# Fitting an antibody to a SnoaL-like domain

How do you grip a surface where charged side chains sit beside glycine, alanine and proline? Charges need polar partners to replace the water they shed, while small residues offer little to hold. That is the problem posed by this largely helical site on a SnoaL-like domain-containing protein from Actinomycetes.

The binder is an antibody Fv. Every structure and affinity outcome here is a prediction, with no experiment behind it.

Target sequence: MTTAVETTLAHFNAWTGGDFEEALRHVSPDVVCDTPNGTLTGPEAYRGFMGPFAASLRSSKLLAAFGDDHQALIMYDAETALVADAPGAELHTVRDGLITSIKIIFDRQPFVEARRS

Starting Fv: VH: EVQLVESGGGLVQPGGSLRLSCATSGYILGNGRIHWMRQAPGKGLEWVAGIGFFTGYPSHNQRFMDRFTISVDKSTSTAYMQMNSLRAEDTAVYYCARRNTNNTKNSPGFKRVWGQGTLVTVSS VL: DIQMTQSPSSLSASVGDRVTITCRASQDIGDTYNWYQQKPGKAPKLLIYYDDLLQSGVPSRFSGSGSGTDYTLTISSLQPEDFATYYCQQTYKPPRTFGQGTKVEIK

The two are predicted to dock like this:
């Protein structure tokens, strides 16, 4: 038996630890991901968003994790190649051991500024 | 300070088998993957397979899936690649590589470490 | 599989020249790629990871650029130790394919 927090932490530890393919194993084929940049449907759209972010990661620190049988909420600090201070928060809904819904909150502005050439 | 050493290469006849080892020494942070690459004489680099160090979850280049199998032994910090049904075109130097991810502010960043390679020669 | 096509396959240049090598992916890889330098008989050495980040100890004359499907390695002023073969590799998803390589030779 796996709580939503356990699934979410396994997912977090995988993508922050340099194993994005392992992180995807925790994600439902039907996943919907709400981000400040828009809504993403399915694992390939999620990879297109989260894969590059994970690849750019230099360090991370989990600040808090809470949840019940169905949902988990995490907050973390991250340092990326693009943005040195990139904290984030994620609300996951988990069904049958898979993440079916992700809502991500982060400050878009530093990333917008970093991409401006 | 982190070092990877490949071993297990050598001369083998077509149809034979070899088991390559990739031993890690030094301190490693994080759960990154160990990857195997190869390079035939005078040719470019090719990714063969990768495996999650703690999970043991593999990803394979489909060109090799039926013949090459990778695994890890966490207790000895060693990854393995079992190569079966070897062919002349498998002759190459085989490299392993690993990411040393640092999660502390005192030593930020990561470094990709390659071994020196082990030669596999498949010849009659 | 994501194909990585490098060009040129070889080039000749003089010390002090500005050198550019391009790599095209068969699909958008979200800036997730590496550039390697390899000298004969040696393991590849990572130069650039994730878009334009220099590996520790790599001289600042090396830089990466590009986005989407098109990526470039630039050496701003070629030095004698830079004559080598250069490879790009996409790390967006398995298999983590390499370009075929670009040999940089002395003119």
């Amino acid at each position: 038996m796996t709580t939503a927090v356990e699934t979410t932490l396994a997912h977090f530890n995988a993508w922050t630890g340099g194993d994005f393919e392992e992180a995807l194993r925790h994600v439902s084929p039907d996943v919907v991901c709400d981000t400040p940049n828009g809504t993403l449907t399915g694992p390939e759209a999620y990879r297109g968003f989260m894969g590059p972010f994970a690849a750019s990661l230099r360090s991370s620190k989990l600040l808090a994790a809470f949840g019940d049988d169905h949902q988990a909420l995490i907050m973390y600090d991250a340092e990326t190649a693009l943005v040195a201070d990139a904290p984030g928060a994620e609300l996951h809904t988990v069904r049958d051991g898979l993440i079916t819904s992700i809502k991500i909150i982060f400050d878009r502005q530093p990333f917008v500024e970093a991409r401006r050439s | 300070e982190v070092q990877l050493v490949e071993s297990g290469g050598g001369l083998v006849q077509p149809g034979g088998s070899l088991r390559l080892s990739c031993a890690t020494s030094g301190y490693i942070l994080g759960n990154g993957r160990i990857h195997w690459m190869r390079q035939a004489p005078g040719k470019g680099l090719e990714w063969v397979a990768g495996i999650g160090f703690f999970t043991g979850y593999p990803s394979h280049n489909q060109r090799f899936m039926d013949r090459f199998t990778i695994s890890v032994d966490k207790s000895t910090s060693t990854a393995y690649m079992q190569m079966n049904s070897l062919r002349a075109e498998d002759t190459a130097v085989y490299y392993c590589a690993r990411r040393n991810t640092n999660n502390t502010k005192n030593s930020p960043g990561f470094k990709r470490v390659w071994g020196q390679g082990t030669l596999v020669t498949v010849s009659s | 599989d994501i194909q990585m096509t490098q060009s040129p396959s070889s080039l000749s240049a003089s010390v002090g020249d500005r050198v550019t090598i391009t790599c095209r992916a068969s699909q958008d890889i979200g800036d997730t790629y590496n550039w390697y330098q390899q000298k004969p008989g040696k393991a590849p050495k990572l130069l650039i990871y994730y878009d334009d980040l220099l590996q520790s100890g790599v001289p600042s004359r090396f830089s990466g650029s590009g986005s989407g499907t098109d990526y470039t390695l630039t050496i701003s002023s070629l030095q004698p130790e830079d004559f080598a073969t250069y490879y790009c590799q996409q790390t967006y998803k398995p298999p983590r394919t390499f370009g075929q390589g670009t040999k940089v030779e002395i003119k």

Binder residues carry HC (heavy chain) or LC (light chain), numbered sequentially along each chain. Residues without a prefix belong to the target. Each variant is made from, and compared with, the best design so far: the incumbent.

## 1. What do LC Gly30→Gln and LC Tyr50→Phe do together?

Predicted affinity falls, and the incumbent stays. LC Gly30, in CDR-L1, only grazes Pro52, while LC Tyr50, in CDR-L2, rests against Pro52 and Ser56. The variant cannot be placed reliably, so its contacts are unknown. Either the added bulk or the missing hydroxyl could be responsible.

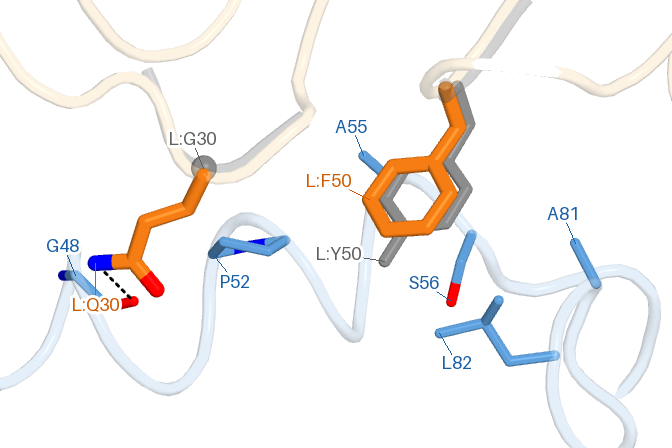
LC Gly30→Gln and LC Tyr50→Phe near Pro52, Ala55 and Ser56, with old side chains gray, new ones orange and target residues blue. Each close-up shows one of several predicted models, with close polar atoms joined by dashes; the description keeps to bonds found in a majority of the models.

## 2. How does HC Asn103→Val fare?

The calculation disfavors it. In CDR-H3, HC Asn103 lies at the edge of contact with the strand residues Ser59 and Ser60. Valine yields no trustworthy pose, but a plausible reading is that this polar neighborhood suits an amide better than a hydrocarbon.

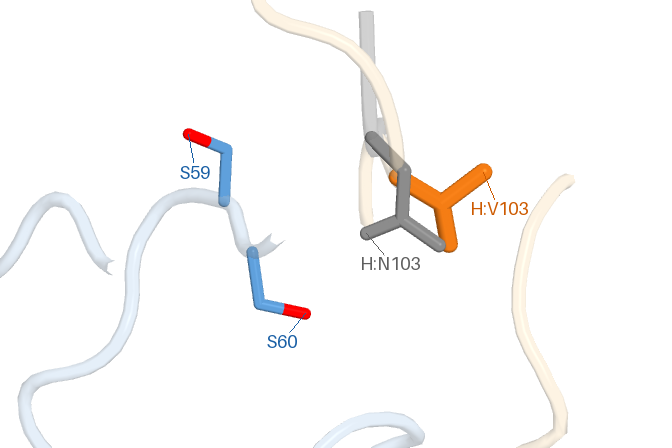
HC Asn103→Val beside Ser59 and Ser60.

## 3. What happens with HC Thr101→Val?

Predicted affinity rises, and this variant becomes the incumbent. The CDR-H3 threonine brushes Thr16; valine brushes Gly17 as well. Elsewhere, HC Thr55 gains a hydrogen bond to Glu22. Swapping a hydroxyl for a methyl preserves the shape and may make the side chain cheaper to bury, though such light contacts explain little.

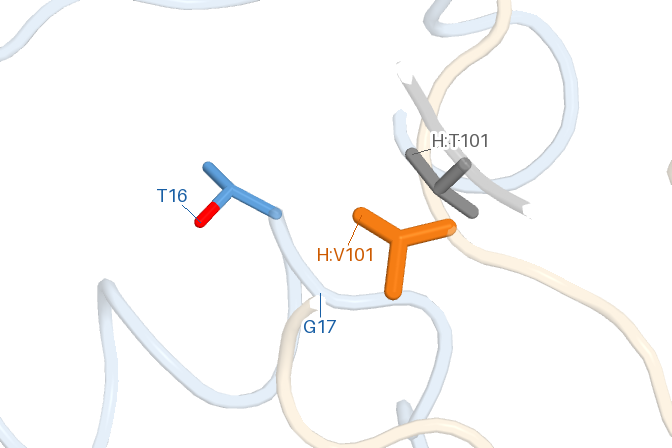
HC Thr101→Val beside Thr16 and Gly17.

## 4. What does HC Tyr57→His change?

The edit is favored by the calculation and carried forward. In CDR-H2, tyrosine simply leans on Arg25. Histidine lies against both Glu22 and Arg25 and hydrogen-bonds to each. Its ring can donate at one nitrogen and accept at the other, which probably suits these opposite charges on neighboring helical turns.

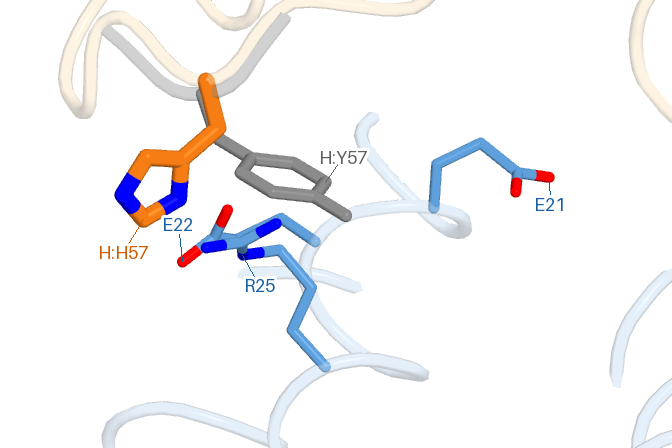
HC Tyr57→His with Glu21, Glu22 and Arg25.

## 5. Where do HC Asn31→Thr and LC Tyr92→Ser lead?

Predicted affinity falls sharply, and neither edit is kept. HC Asn31, in CDR-H1, only skims Asn13, Ala14 and Gly17. LC Tyr92, in CDR-L3, covers Arg47 and Gly48, hydrogen-bonding to Arg47 through its own backbone and to the backbone of Gly48. The variant has no dependable pose. Losing the aromatic ring is the natural suspect, but the pairing prevents a verdict.

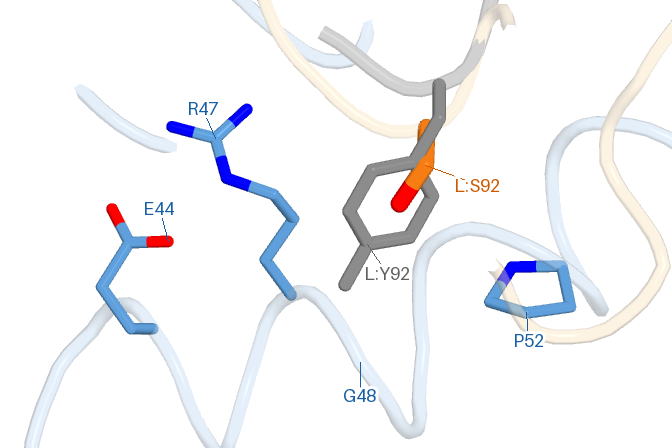
LC Tyr92→Ser with Glu44, Arg47, Gly48 and Pro52.

## 6. What comes of HC Gly52→Ser with LC Thr32→Val?

The calculation favors the pair, and both join the incumbent. HC Gly52, in CDR-H2, hardly reaches Asp19, whereas serine hydrogen-bonds to it. In CDR-L1, LC Thr32 sits against Pro52, and valine extends that contact to Ala55. A hydroxyl meets a carboxylate and a nonpolar group meets a nonpolar patch, so either or both could be helping.

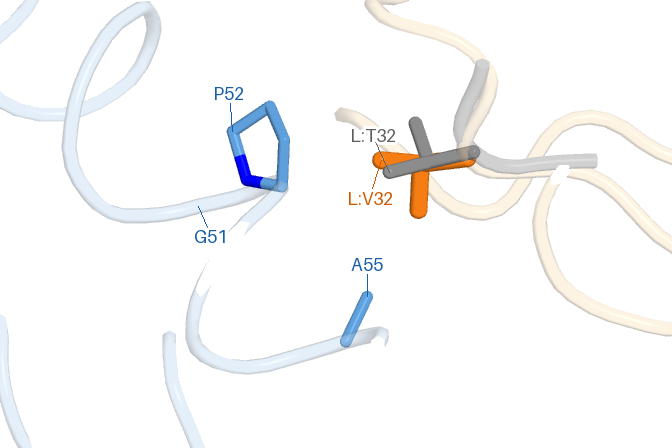
LC Thr32→Val with Gly51, Pro52 and Ala55.

## 7. Does HC Thr104→Ile matter?

Predicted affinity is about unchanged, so the incumbent stands. Both side chains at this CDR-H3 position make only glancing contact with Ser59. The backbone of HC Asn106 gains a hydrogen bond to Glu79, without any evident net benefit.

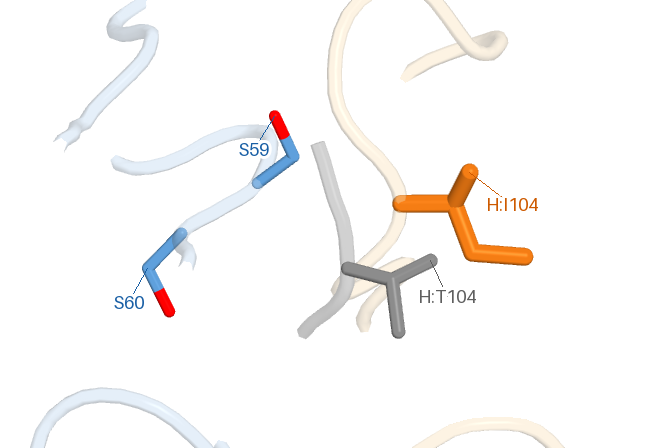
HC Thr104→Ile near Ser59 and Ser60.

## 8. How do HC Pro108→Ala and LC Val32→Thr fare?

The calculation disfavors them, and both are dropped. HC Pro108, in CDR-H3, rests on Arg58, while alanine keeps no lasting contact. Restoring threonine at LC 32 loosens the fit against Pro52 and Ala55. That is consistent with a nonpolar preference there, but losing proline's contact and rigidity could also explain the result.

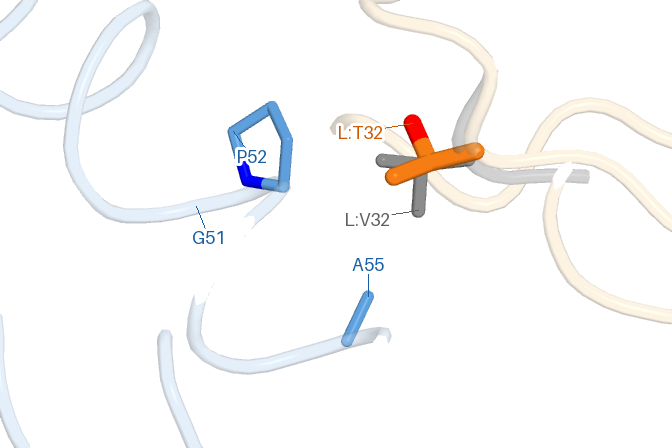
LC Val32→Thr with Gly51, Pro52 and Ala55.

## 9. What is the effect of HC Gly32→Arg?

Predicted affinity falls, leaving the incumbent in place. HC Gly32, in CDR-H1, forms a backbone-to-backbone hydrogen bond with Gly17. Arginine gives this up and lies against Asn13 instead. Other contacts go too: HC Asn31's hydrogen bond to the Asn13 backbone, HC Ser52's to Asp19, and HC Val101's contact with Gly17. A side chain here seems to disturb the surrounding fit.

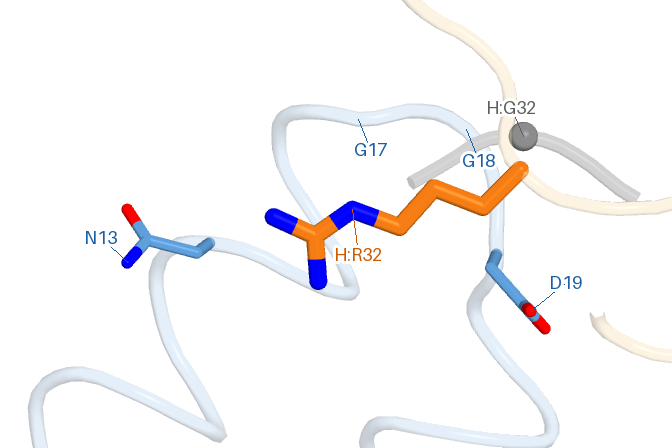
HC Gly32→Arg with Asn13, Gly17, Gly18 and Asp19.

## 10. And HC Gly32→Ala?

This edit is also disfavored by the calculation. Alanine holds no consistent target contact, so the Gly17 bond is lost, and HC Ser52 again releases Asp19. Since even a methyl group is costly, the position may need glycine's close approach or its backbone flexibility.

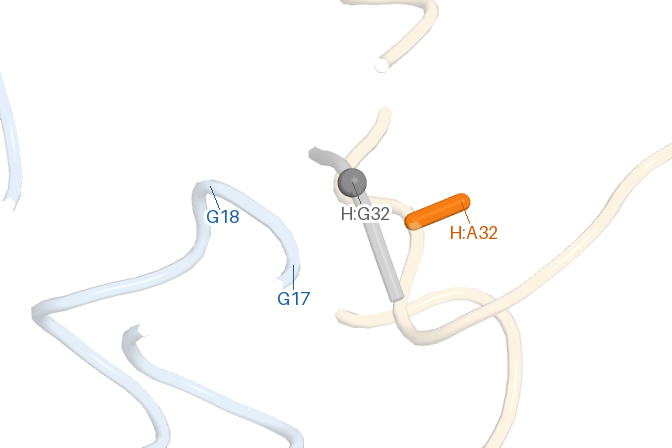
HC Gly32→Ala beside Gly17 and Gly18.

## 11. What about HC Asn31→Arg with HC Thr104→Ile?

Predicted affinity rises, and the incumbent takes both edits. Arginine keeps asparagine's hydrogen bond to the Asn13 backbone, adds one to Thr16 and settles against Gly17. Isoleucine just brushes Arg58 and Ser59, and the bond from the HC Asn106 backbone to Glu79 reappears.

Because HC Thr104→Ile alone made little difference to the same incumbent, arginine probably drives the gain. Its length and hydrogen-bond donors seem well suited to this helix end.

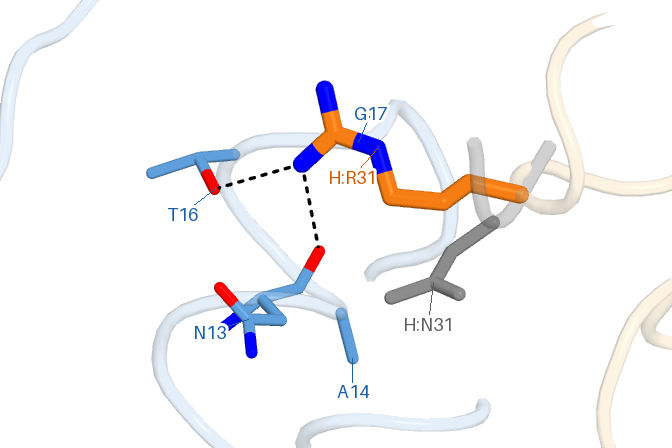
HC Asn31→Arg with Asn13, Ala14, Thr16 and Gly17.

## 12. What follows from HC Gly32→Asn and HC Arg33→Ala?

The calculation strongly disfavors the pair, and no reliable pose emerges. In the incumbent, HC Gly32 bonds to Gly17, while its CDR-H1 neighbor HC Arg33 forms a salt bridge with Asp19 and lies against Glu21. Alanine cannot supply that charge, but this variant cannot separate the two edits.

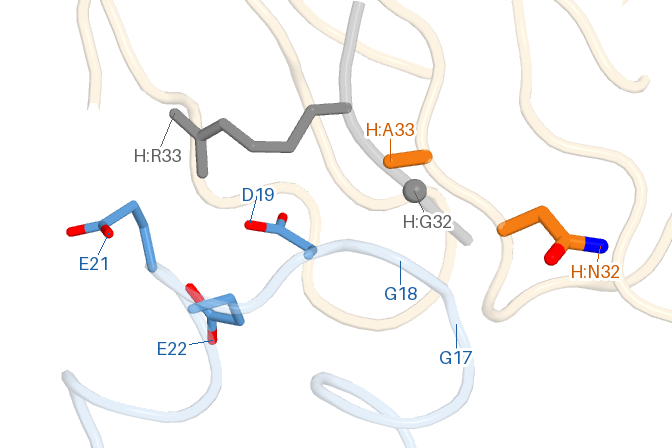
HC Gly32→Asn and HC Arg33→Ala near Gly17, Asp19 and Glu21.

## 13. What does HC Gly32→Asn do alone?

Predicted affinity falls steeply. Asparagine loses the Gly17 bond, finds no stable replacement, and the pose shifts. HC Arg31 moves against Asn13 and away from Thr16 and Gly17, while HC Arg33 leaves Glu21. This edit could account for the previous result by itself, leaving the salt bridge's worth unresolved.

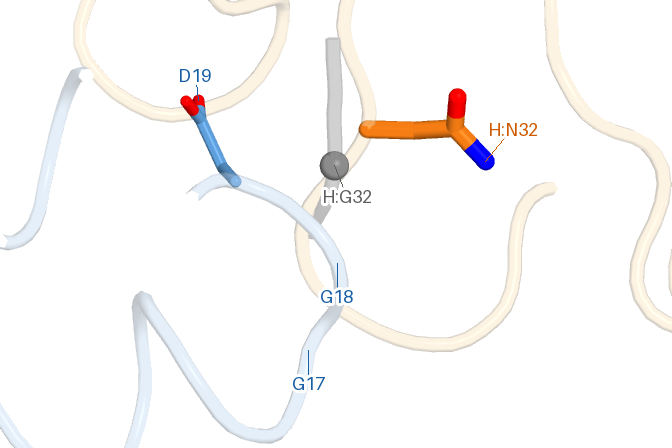
HC Gly32→Asn with Gly17, Gly18 and Asp19.

## 14. How does LC Pro94→Thr fare?

It is heavily disfavored by the calculation and is not kept. Both residues at this CDR-L3 position rest against Glu21, so the local contact does not explain the drop. The losses are on the other chain: HC Arg31's contact with Gly17, HC Asn103's hydrogen bond to the Ser60 backbone, and HC Asn106's to Glu79. Proline may hold its loop in a shape that helps seat the whole Fv.

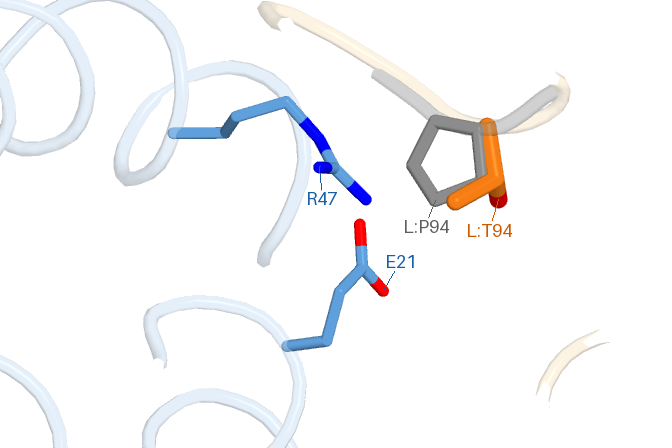
LC Pro94→Thr with Glu21 and Arg47.

## What does this target want from a binder?

Variant 11 is the best overall, with a confidently modelled interface and far higher predicted affinity than the start. It carries HC Asn31→Arg, HC Gly52→Ser, HC Tyr57→His, HC Thr101→Val, HC Thr104→Ile and LC Thr32→Val.

Final Fv: VH: EVQLVESGGGLVQPGGSLRLSCATSGYILGRGRIHWMRQAPGKGLEWVAGISFFTGHPSHNQRFMDRFTISVDKSTSTAYMQMNSLRAEDTAVYYCARRNVNNIKNSPGFKRVWGQGTLVTVSS VL: DIQMTQSPSSLSASVGDRVTITCRASQDIGDVYNWYQQKPGKAPKLLIYYDDLLQSGVPSRFSGSGSGTDYTLTISSLQPEDFATYYCQQTYKPPRTFGQGTKVEIK

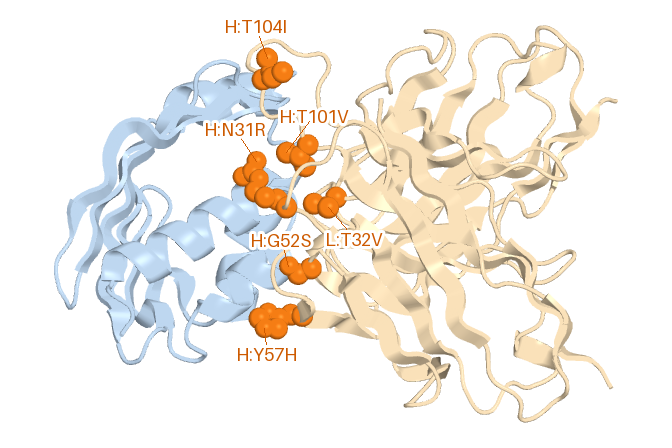
The final complex, with the target pale blue, the binder pale orange and side chains that differ from the start as orange spheres.

Around Asn13, Thr16 and Gly17, the predictions favor a long hydrogen-bond donor at HC 31, glycine at HC 32 and a small nonpolar side chain at HC 101. The charged patch of Asp19, Glu22 and Arg25 is met by polar partners: HC Arg33, HC Ser52, HC Thr55 and HC His57. Of those, only the histidine was tested alone.

In the modelled light chain, LC Val32 and LC Tyr50 cover Pro52 and Ala55, LC Tyr92 covers Arg47 and Gly48, and LC Lys93 pairs with Glu44. Keeping these looks prudent, though none was changed in isolation.

The calculation argues most clearly against adding a side chain at HC 32, trading LC Pro94 for threonine, or putting valine in place of the polar HC Asn103. It favors matching the target's local chemistry while preserving the glycine and proline that appear to position the loops.